User: The target is an HTH HARE-type domain-containing protein from Clupeocephala.

Target sequence: MKDKQKRKKERTWAEAARMVLENFSDAPMTPKQILHVIQTKGLKEMRGTAPLACLVTMLHSQVRGDRVKNSIFFKLPGRMSLFTLKVL

Starting nanobody: EVQLVESGGGLVQPGGSLRLSCAASGFPSGIIYMGWFRQAPGQEREFVALIAPKTGITDYEDSAKGRFTISRDNAKNTVYLQMNSLKPEDTGVYFCAAAVRSRVRRELKYYWGQGTQVTVSS

Co-folded model of the target and the binder:
């Protein structure tokens, strides 16, 4: 019994962004850059939604208000909206 | 051991210029950016400018944009802040900073210099 049926693999936006930023740990990235890699590598299904807006909302929720708690994300200061990981 | 040493501060009239230097040594891997923060008396330390070492990307707080330029020496040991068109509101202690990814905590580790005083007054 080894039929591997297609399984529901609902990666979260946070998991997908983490995967991207782990591979680019030396280069902080904008949400547009992160999304481009998510789409190119197929890290998350996002058809029929506004994927950039979803990603931006998730990232800001991780770095505002509760950002000093358990968030793995860090937003650099300044205007460019550059993100990286706190820990690898 | 990380060491940051600032220099170049001083007293200058409004509209004048100063160039700050930050000599850096002992950096571990994981540097996200180097930059400058400033602190006026009775206020919190505020971001001024950053440069990301791997990409060379720079960014600035709004009031510094167009007046200040952050750069790195080709030898990669010194970061500069060229400050033009200085205003009294720019007065404060300027700290060089390096933001380094922590291996143990979910916060960046900041390394700070001792600060250099910039005073803009007639």
């Amino acid at each position: 019994m080894k039929d591997k049926q297609k399984r529901k693999k609902e990666r979260t936006w946070a998991e997908a962004a983490r995967m991207v930023l782990e591979n680019f740990s030396d280069a902080p990235m904008t949400p547009k850059q992160i999304l481009h890699v998510i789409q190119t590598k197929g890290l998350k299904e996002m058809r029929g939604t506004a994927p950039l807006a979803c990603l931006v909302t998730m990232l800001h929720s991780q770095v505002r208000g509760d950002r000093v708690k358990n968030s793995i994300f860090f937003k650099l200061p300044g205007r460019m909206s550059l993100f990286t990981l706190k820990v690898l | 051991e990380v060491q940051l040493v600032e220099s170049g501060g001083g007293l200058v009239q409004p509209g004048g210029s100063l160039r700050l230097s930050c000599a850096a040594s002992g950096f571990p891997s994981g540097i996200i950016y180097m930059g400058w923060f400033r602190q006026a008396p009775g206020q919190e330390r505020e971001f001024v400018a950053l440069i990301a070492p791997k990409t060379g990307i720079t960014d600035y707080e709004d009031s510094a944009k167009g007046r200040f330029t952050i750069s790195r020496d080709n030898a990669k040991n010194t970061v500069y802040l060229q400050m033009n068109s200085l205003k009294p509101e720019d007065t404060g202690v300027y700290f060089c900073a390096a933001a380094v990814r922590s291996r143990v905590r979910r916060e960046l580790k900041y390394y700070w210099g001792q600060g250099t005083q910039v005073t803009v007054s007639s």

All structures and outcomes here come from a prediction model, so real binding may differ.

What does Glu107Asp/Tyr110Phe do in the binder's CDR3, where the old residues graze target Lys86 and Phe74, respectively?

Advisor: It ranks far worse than the starting parent sequence, with no reliable placement on the target. Such light contacts do not explain why two conservative swaps cost so much.

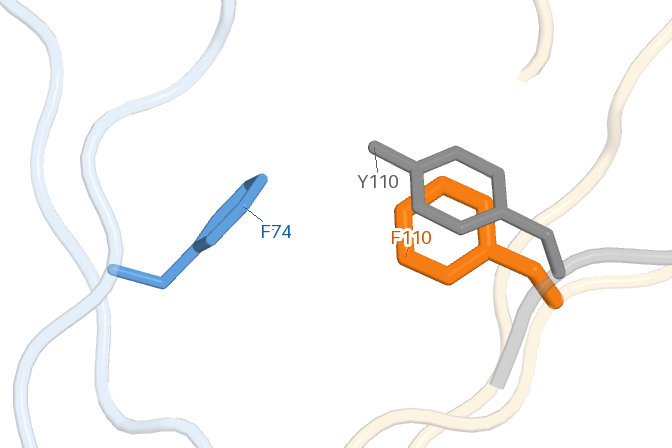
Tyr110Phe overlaid on the parent pose near target Phe74, with the old side chain gray, the new one orange and target residues blue. Throughout, dashed lines are the polar contacts of just the one model drawn; a bond that most other predictions lack is treated as absent in the text.

User: What about Tyr33Phe/Asp59Ser/Arg101Asp? Tyr33 rests on target Leu76 and Pro77, Asp59 hydrogen-bonds to the target backbone at Arg79 and Met80, and Arg101 bonds to target Ser25, Thr84 and Leu85.

Advisor: This is a large predicted loss, leaving the complex uncertain. Reversing the charge at 101 may disrupt hydrogen bonding, but any of the swaps could be responsible.

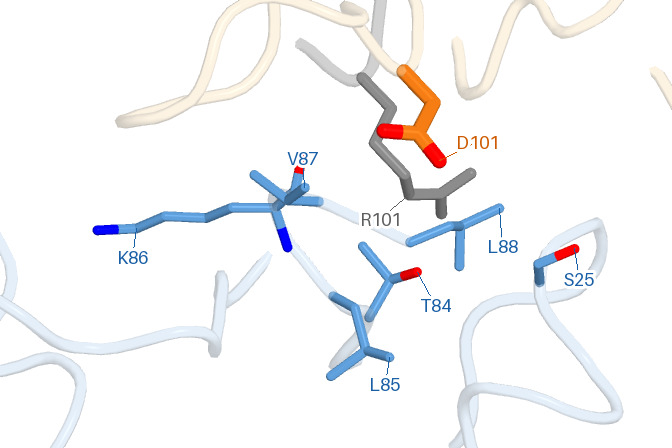
Arg101Asp overlaid on the parent pose beside target Ser25, Thr84 and Leu85.

User: And Asp59Met alone? Besides its hydrogen bonds, this CDR2 aspartate lies against target Gly78 and Met80.

Advisor: The variant is predicted to bind far worse, without a dependable pose. The target loop's backbone NH groups probably need a compact acceptor such as carboxylate, which methionine lacks.

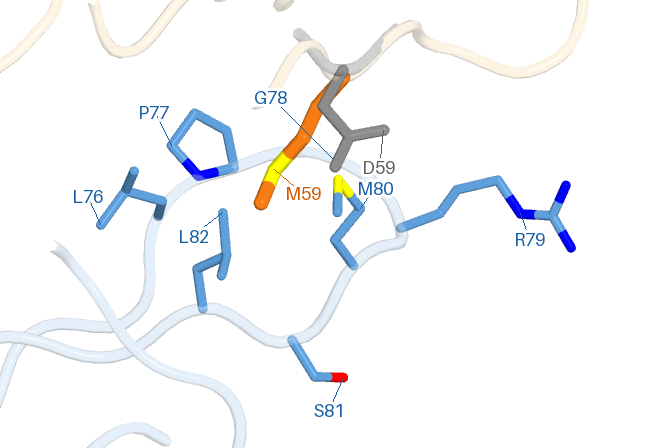
Asp59Met overlaid on the parent pose at target Gly78, Arg79 and Met80.

User: How does Ile32Leu/Ser102Thr fare? Ile32 in CDR1 contacts target Leu76 and Thr84, while Ser102 brushes target Lys86 and Val87.

Advisor: It scores far below the parent sequence and has no convincing fit. Both swaps alter branching while keeping similar chemistry, so shape may matter at either site.

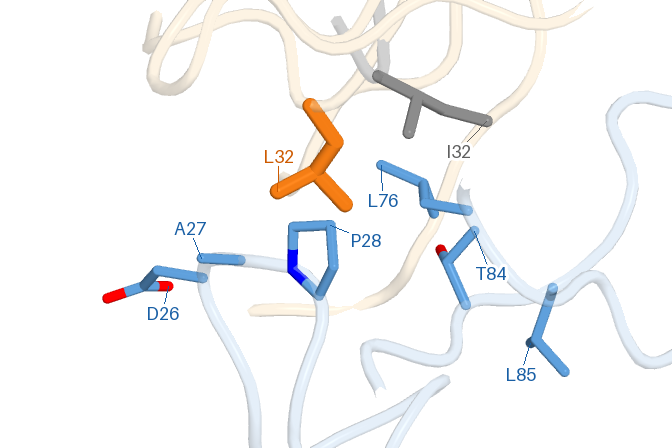
Ile32Leu near target Pro28, Leu76 and Thr84.

User: Consider Ser102Phe/Arg105Phe/Arg106Ser in CDR3. Ser102 and Arg105 skim target Val87, and Arg106 hydrogen-bonds to the backbone of target Asn70.

Advisor: The combination is predicted to be very damaging. No clear pose emerges, perhaps because adding aromatic rings and removing positive charges disturbs the loop.

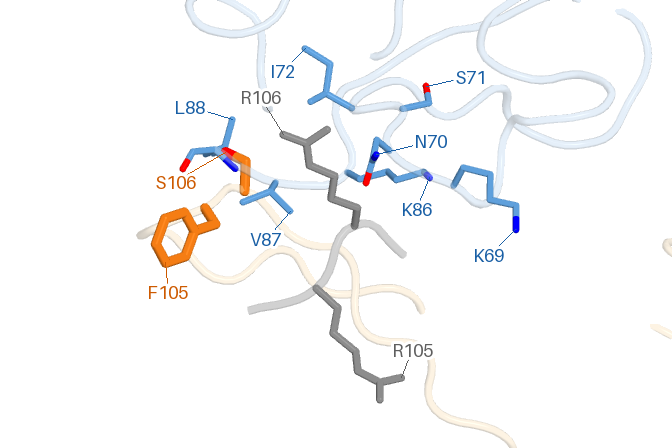
Arg106Ser and Arg105Phe overlaid on the parent pose near target Asn70 and Val87.

User: What happens with Lys54Gln/Arg101Leu/Arg103Asp? Lys54 meets target Asp26, Arg101 runs along target Thr84 to Leu88, and Arg103 has no persistent partner.

Advisor: It ranks far worse, and its placement is uncertain. Leucine cannot make Arg101's side-chain hydrogen bonds, one plausible cause among the three swaps.

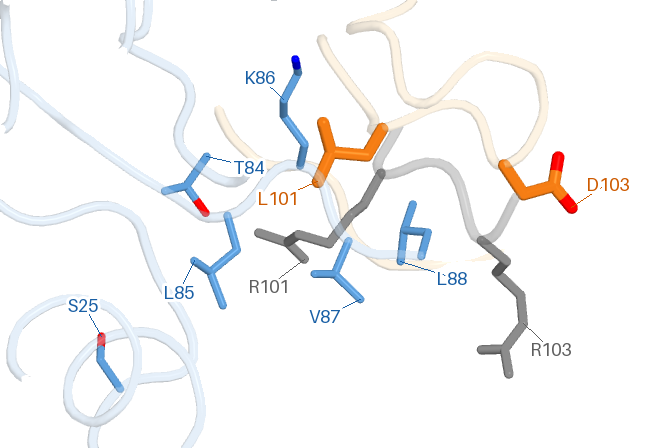
Arg101Leu and Arg103Asp with target Ser25 and Thr84 to Leu88.

User: And Asp59Ser/Arg101Ser/Leu108Tyr? This changes both hydrogen-bonding residues, plus a CDR3 leucine that leans on target Phe74.

Advisor: A large predicted loss follows, with no trustworthy pose. The serines may be too short to reach the old partners, or tyrosine may crowd target Phe74.

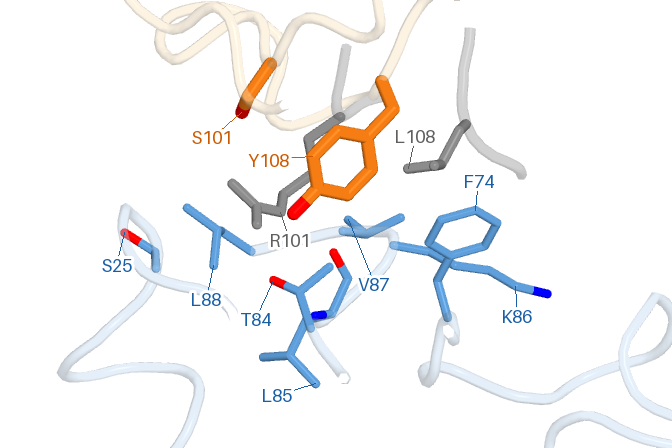
Leu108Tyr and Arg101Ser overlaid on the parent pose near target Phe74, Thr84 and Leu85.

User: What does Ala52Val do? This CDR2 alanine makes no lasting target contact.

Advisor: It ranks better and becomes the parent sequence. Val52 reaches target Pro28, likely filling a small hydrophobic gap. Binder Tyr110 also settles against target Phe74, while Ile32 loses target Leu76 and Arg101 loses its bond to target Ser25.

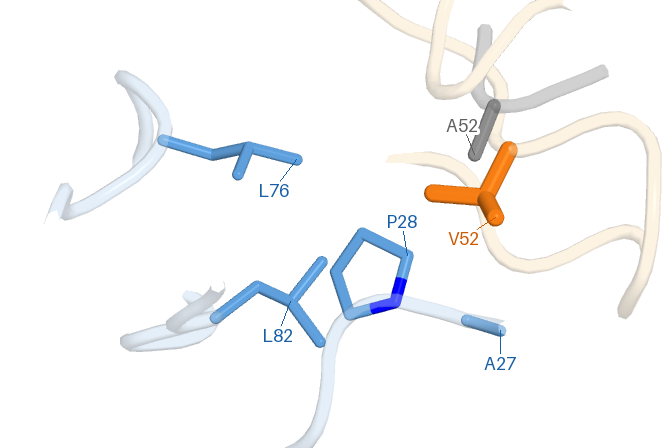
Ala52Val beside target Ala27 and Pro28.

User: How about Val100Ala/Arg101Ala/Glu107Arg? Val100 has no regular contact, Arg101 now bonds to target Thr84, Leu85 and Lys86, and Glu107 grazes target Lys86 and Val87.

Advisor: The variant scores below the parent sequence. Ala101 only brushes target Leu88. Arg107 meets target Val87, and binder Ile32, Tyr33 and Phe37 gain contacts, but this packing seems not to replace the lost hydrogen bonds.

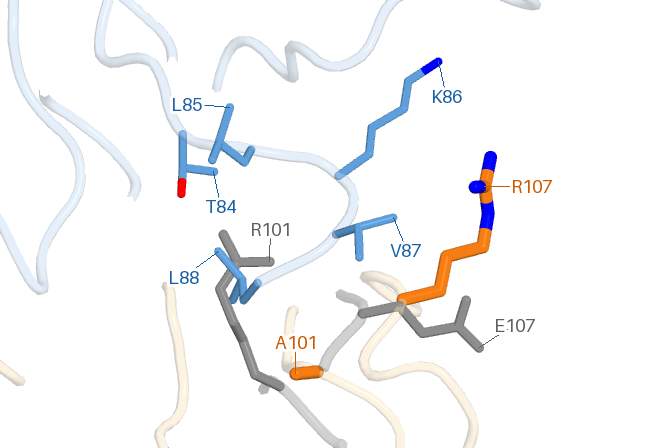
Arg101Ala and Glu107Arg along target Thr84 to Leu88.

User: And Val52Met/Lys54Glu/Arg101Ser? Val52 touches target Pro28, Lys54 now forms a salt bridge with target Asp26, and Arg101 has those same bonds.

Advisor: It is predicted to bind far worse, with no reliable pose. Glutamate may repel target Asp26, though methionine's bulk or the missing arginine could also account for it.

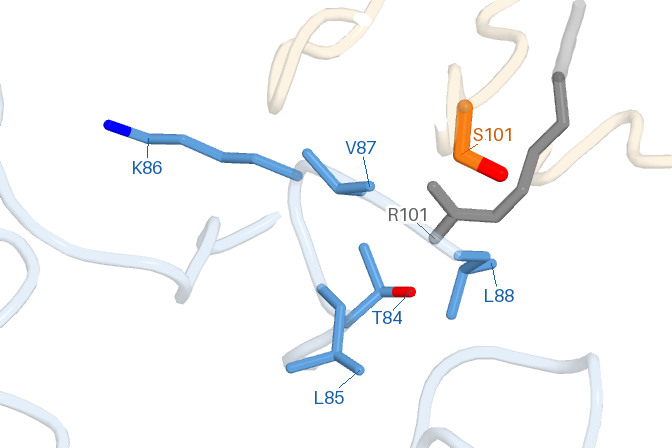
Arg101Ser beside target Thr84, Leu85 and Lys86.

User: What about Lys54Thr/Thr55Pro/Arg106Leu? Lys54 pairs with target Asp26, Thr55 skims target Ala27, and Arg106 now shares a backbone hydrogen bond with target Leu88.

Advisor: This is a predicted gain, and all three swaps carry forward. The new residues touch only lightly: Thr54 and Pro55 at target Ala27, Leu106 at target Lys86 and Val87. Binder Ile32 gains target Leu76 and Thr84, and Tyr33 replaces Tyr110 against target Phe74. The salt bridge appears dispensable, and the benefit may come from this repacking.

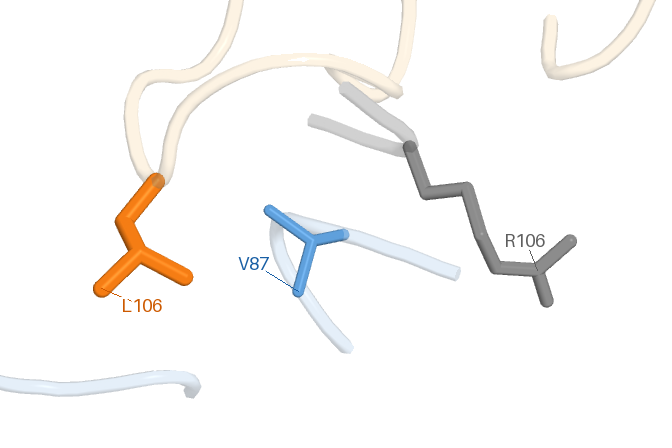
Arg106Leu near target Val87, with the old binder overlaid on the new pose.

User: How does Tyr33Ile/Thr54Ile/Leu106Val compare? Tyr33 covers target Phe74, Leu76 and Pro77, while the others make those light contacts.

Advisor: It ranks far worse and cannot be placed with confidence. Isoleucine may cover that hydrophobic patch less well than a ring, although its effect is not isolated.

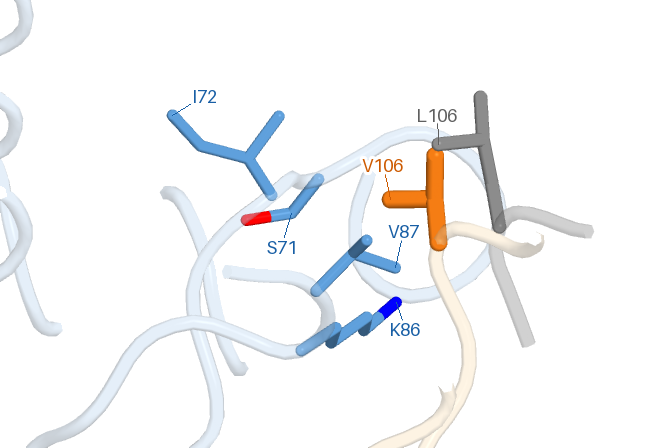
Leu106Val near target Lys86 and Val87.

User: And Tyr33Gly alone, at that same patch?

Advisor: The predicted loss is large. Gly33 has no stable contact, and the binder shifts: Ile32 moves from target Thr84 to Asp26 and Pro28, and Leu50 leaves target Pro77. The tyrosine probably both covers the patch and sets the binder's orientation.

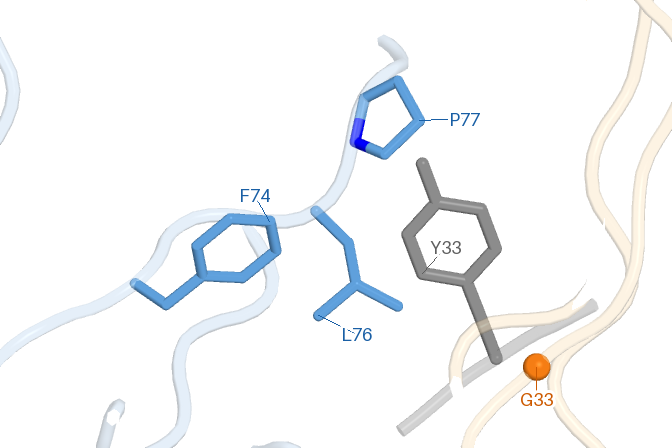
Tyr33Gly opposite target Phe74, Leu76 and Pro77.

User: What does Pro55Thr/Ala99Leu do? Pro55 grazes target Ala27, and Ala99 in CDR3 has no consistent partner.

Advisor: It scores above the parent sequence and replaces it. Leu99 reaches target Phe74, while the restored Thr55 still only grazes Ala27. Binder Leu106 gains packing and a backbone bond with target Leu88, Ile32 trades target Leu76 and Thr84 for Pro28, and Tyr33 leaves Phe74. Leucine against the aromatic ring is a plausible cause, though neither swap appears alone.

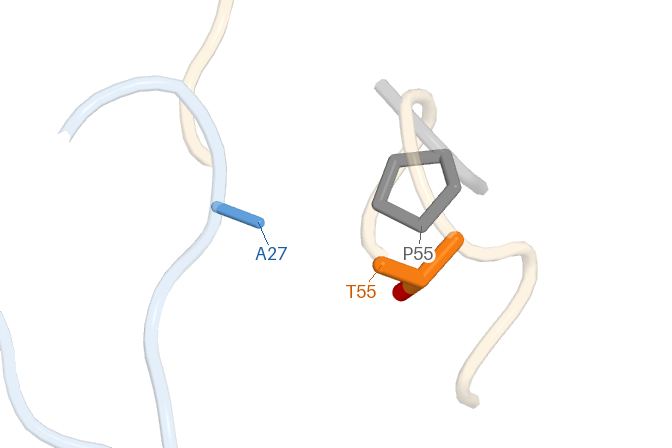
Pro55Thr beside target Ala27.

User: And Thr54Ser? Thr54 now hydrogen-bonds to the backbone of target Asp26.

Advisor: It is predicted to be tolerated, ranking about level, so the parent sequence stays. Ser54 only brushes target Asp26 and Ala27, suggesting that the bond and methyl group add little.

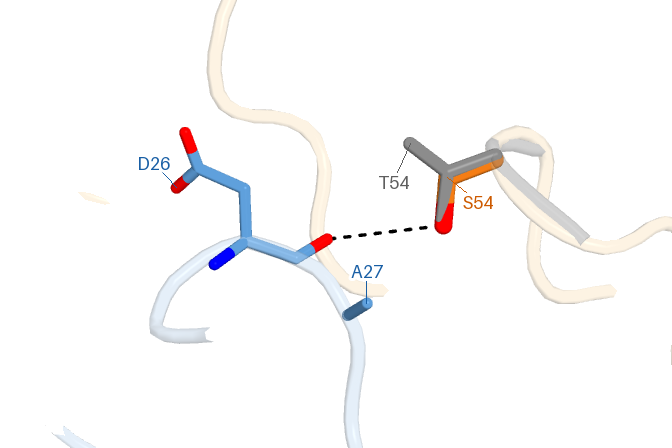
Thr54Ser beside target Asp26 and Ala27.

User: How about Val52Tyr/Leu99Phe/Arg101Met? Val52 sits on target Pro28, Leu99 on target Phe74, and Arg101 bonds to target Thr84 and Leu85.

Advisor: The variant scores far below the parent sequence, with an unresolved pose. The rings may overfill their spaces, and methionine lacks arginine's hydrogen-bond donors.

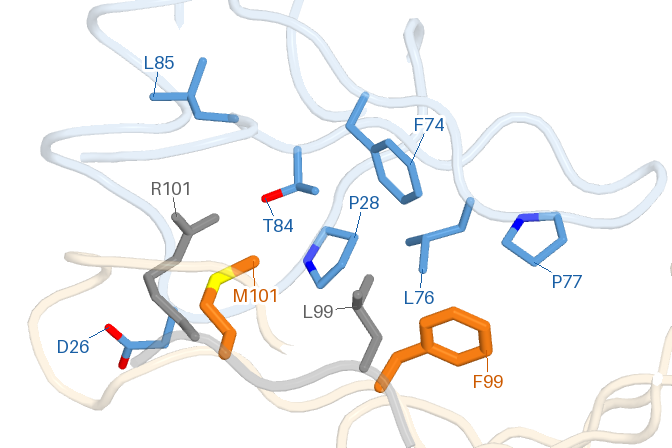
Arg101Met and Leu99Phe near target Phe74, Thr84 and Leu85.

User: And Ile32Ala/Asp59Asn? Ile32 contacts target Pro28, and Asp59 bonds to the target backbone at Arg79 and Met80.

Advisor: The pair is predicted to be highly damaging, with no credible placement. Asparagine keeps aspartate's size but loses its charge and an acceptor oxygen, which may matter, as may alanine's shorter reach.

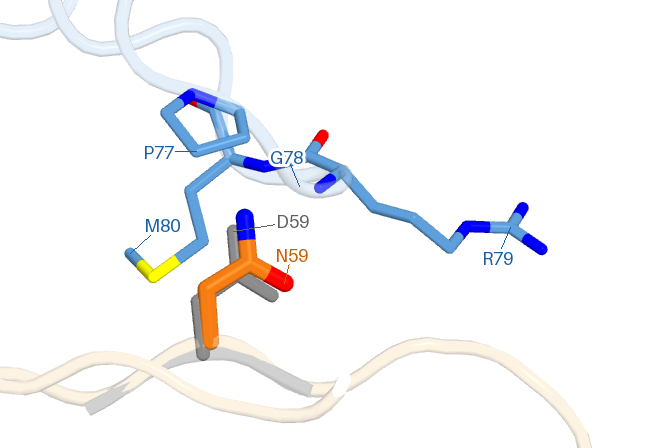
Asp59Asn overlaid on the parent pose at target Gly78, Arg79 and Met80.

User: Which design ranks best overall?

Advisor: The one carrying Ala52Val/Lys54Thr/Ala99Leu/Arg106Leu ranks far better than the start and has a confidently predicted interface.

Its sequence: EVQLVESGGGLVQPGGSLRLSCAASGFPSGIIYMGWFRQAPGQEREFVALIVPTTGITDYEDSAKGRFTISRDNAKNTVYLQMNSLKPEDTGVYFCAALVRSRVRLELKYYWGQGTQVTVSS

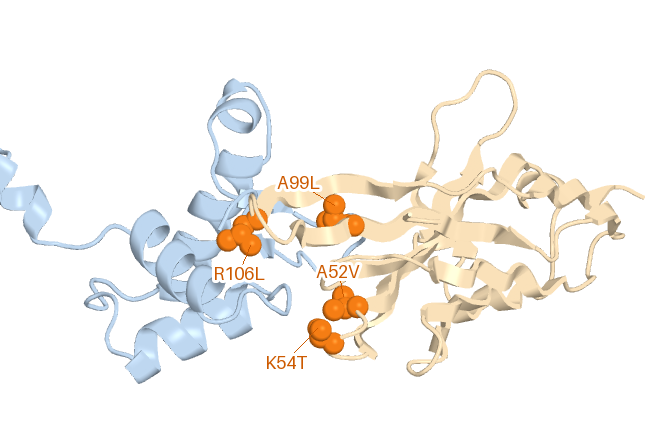
The final complex, with the target pale blue, the binder pale orange and side chains that differ from the start as orange spheres.

User: What does this target want from a binder?

Advisor: The predictions favor hydrophobic cover flanked by polar anchors. Binder Tyr33, Phe47 and Leu50 cover target Leu76 to Gly78. Leu99, Leu108 and Tyr110 surround target Phe74, while the branched Ile32 and Val52 meet target Pro28.

For the anchors, they favor Asp59's carboxylate against the target backbone at Arg79 and Met80, and Arg101's long, hydrogen-bond-donating side chain at target Thr84 and Leu85. Binder Asp62, never varied, forms a salt bridge with target Arg79, and the backbones of Leu106 and Leu108 pair with target Leu88 and Lys86. Binder position 54 accepts threonine or serine.

Single swaps support valine over alanine at 52 and argue against stripping Tyr33's side chain or making position 59 hydrophobic. The predictions also disfavor replacing Arg101 or putting bulkier residues at 52, 99 and 108, though that evidence comes only from combined swaps.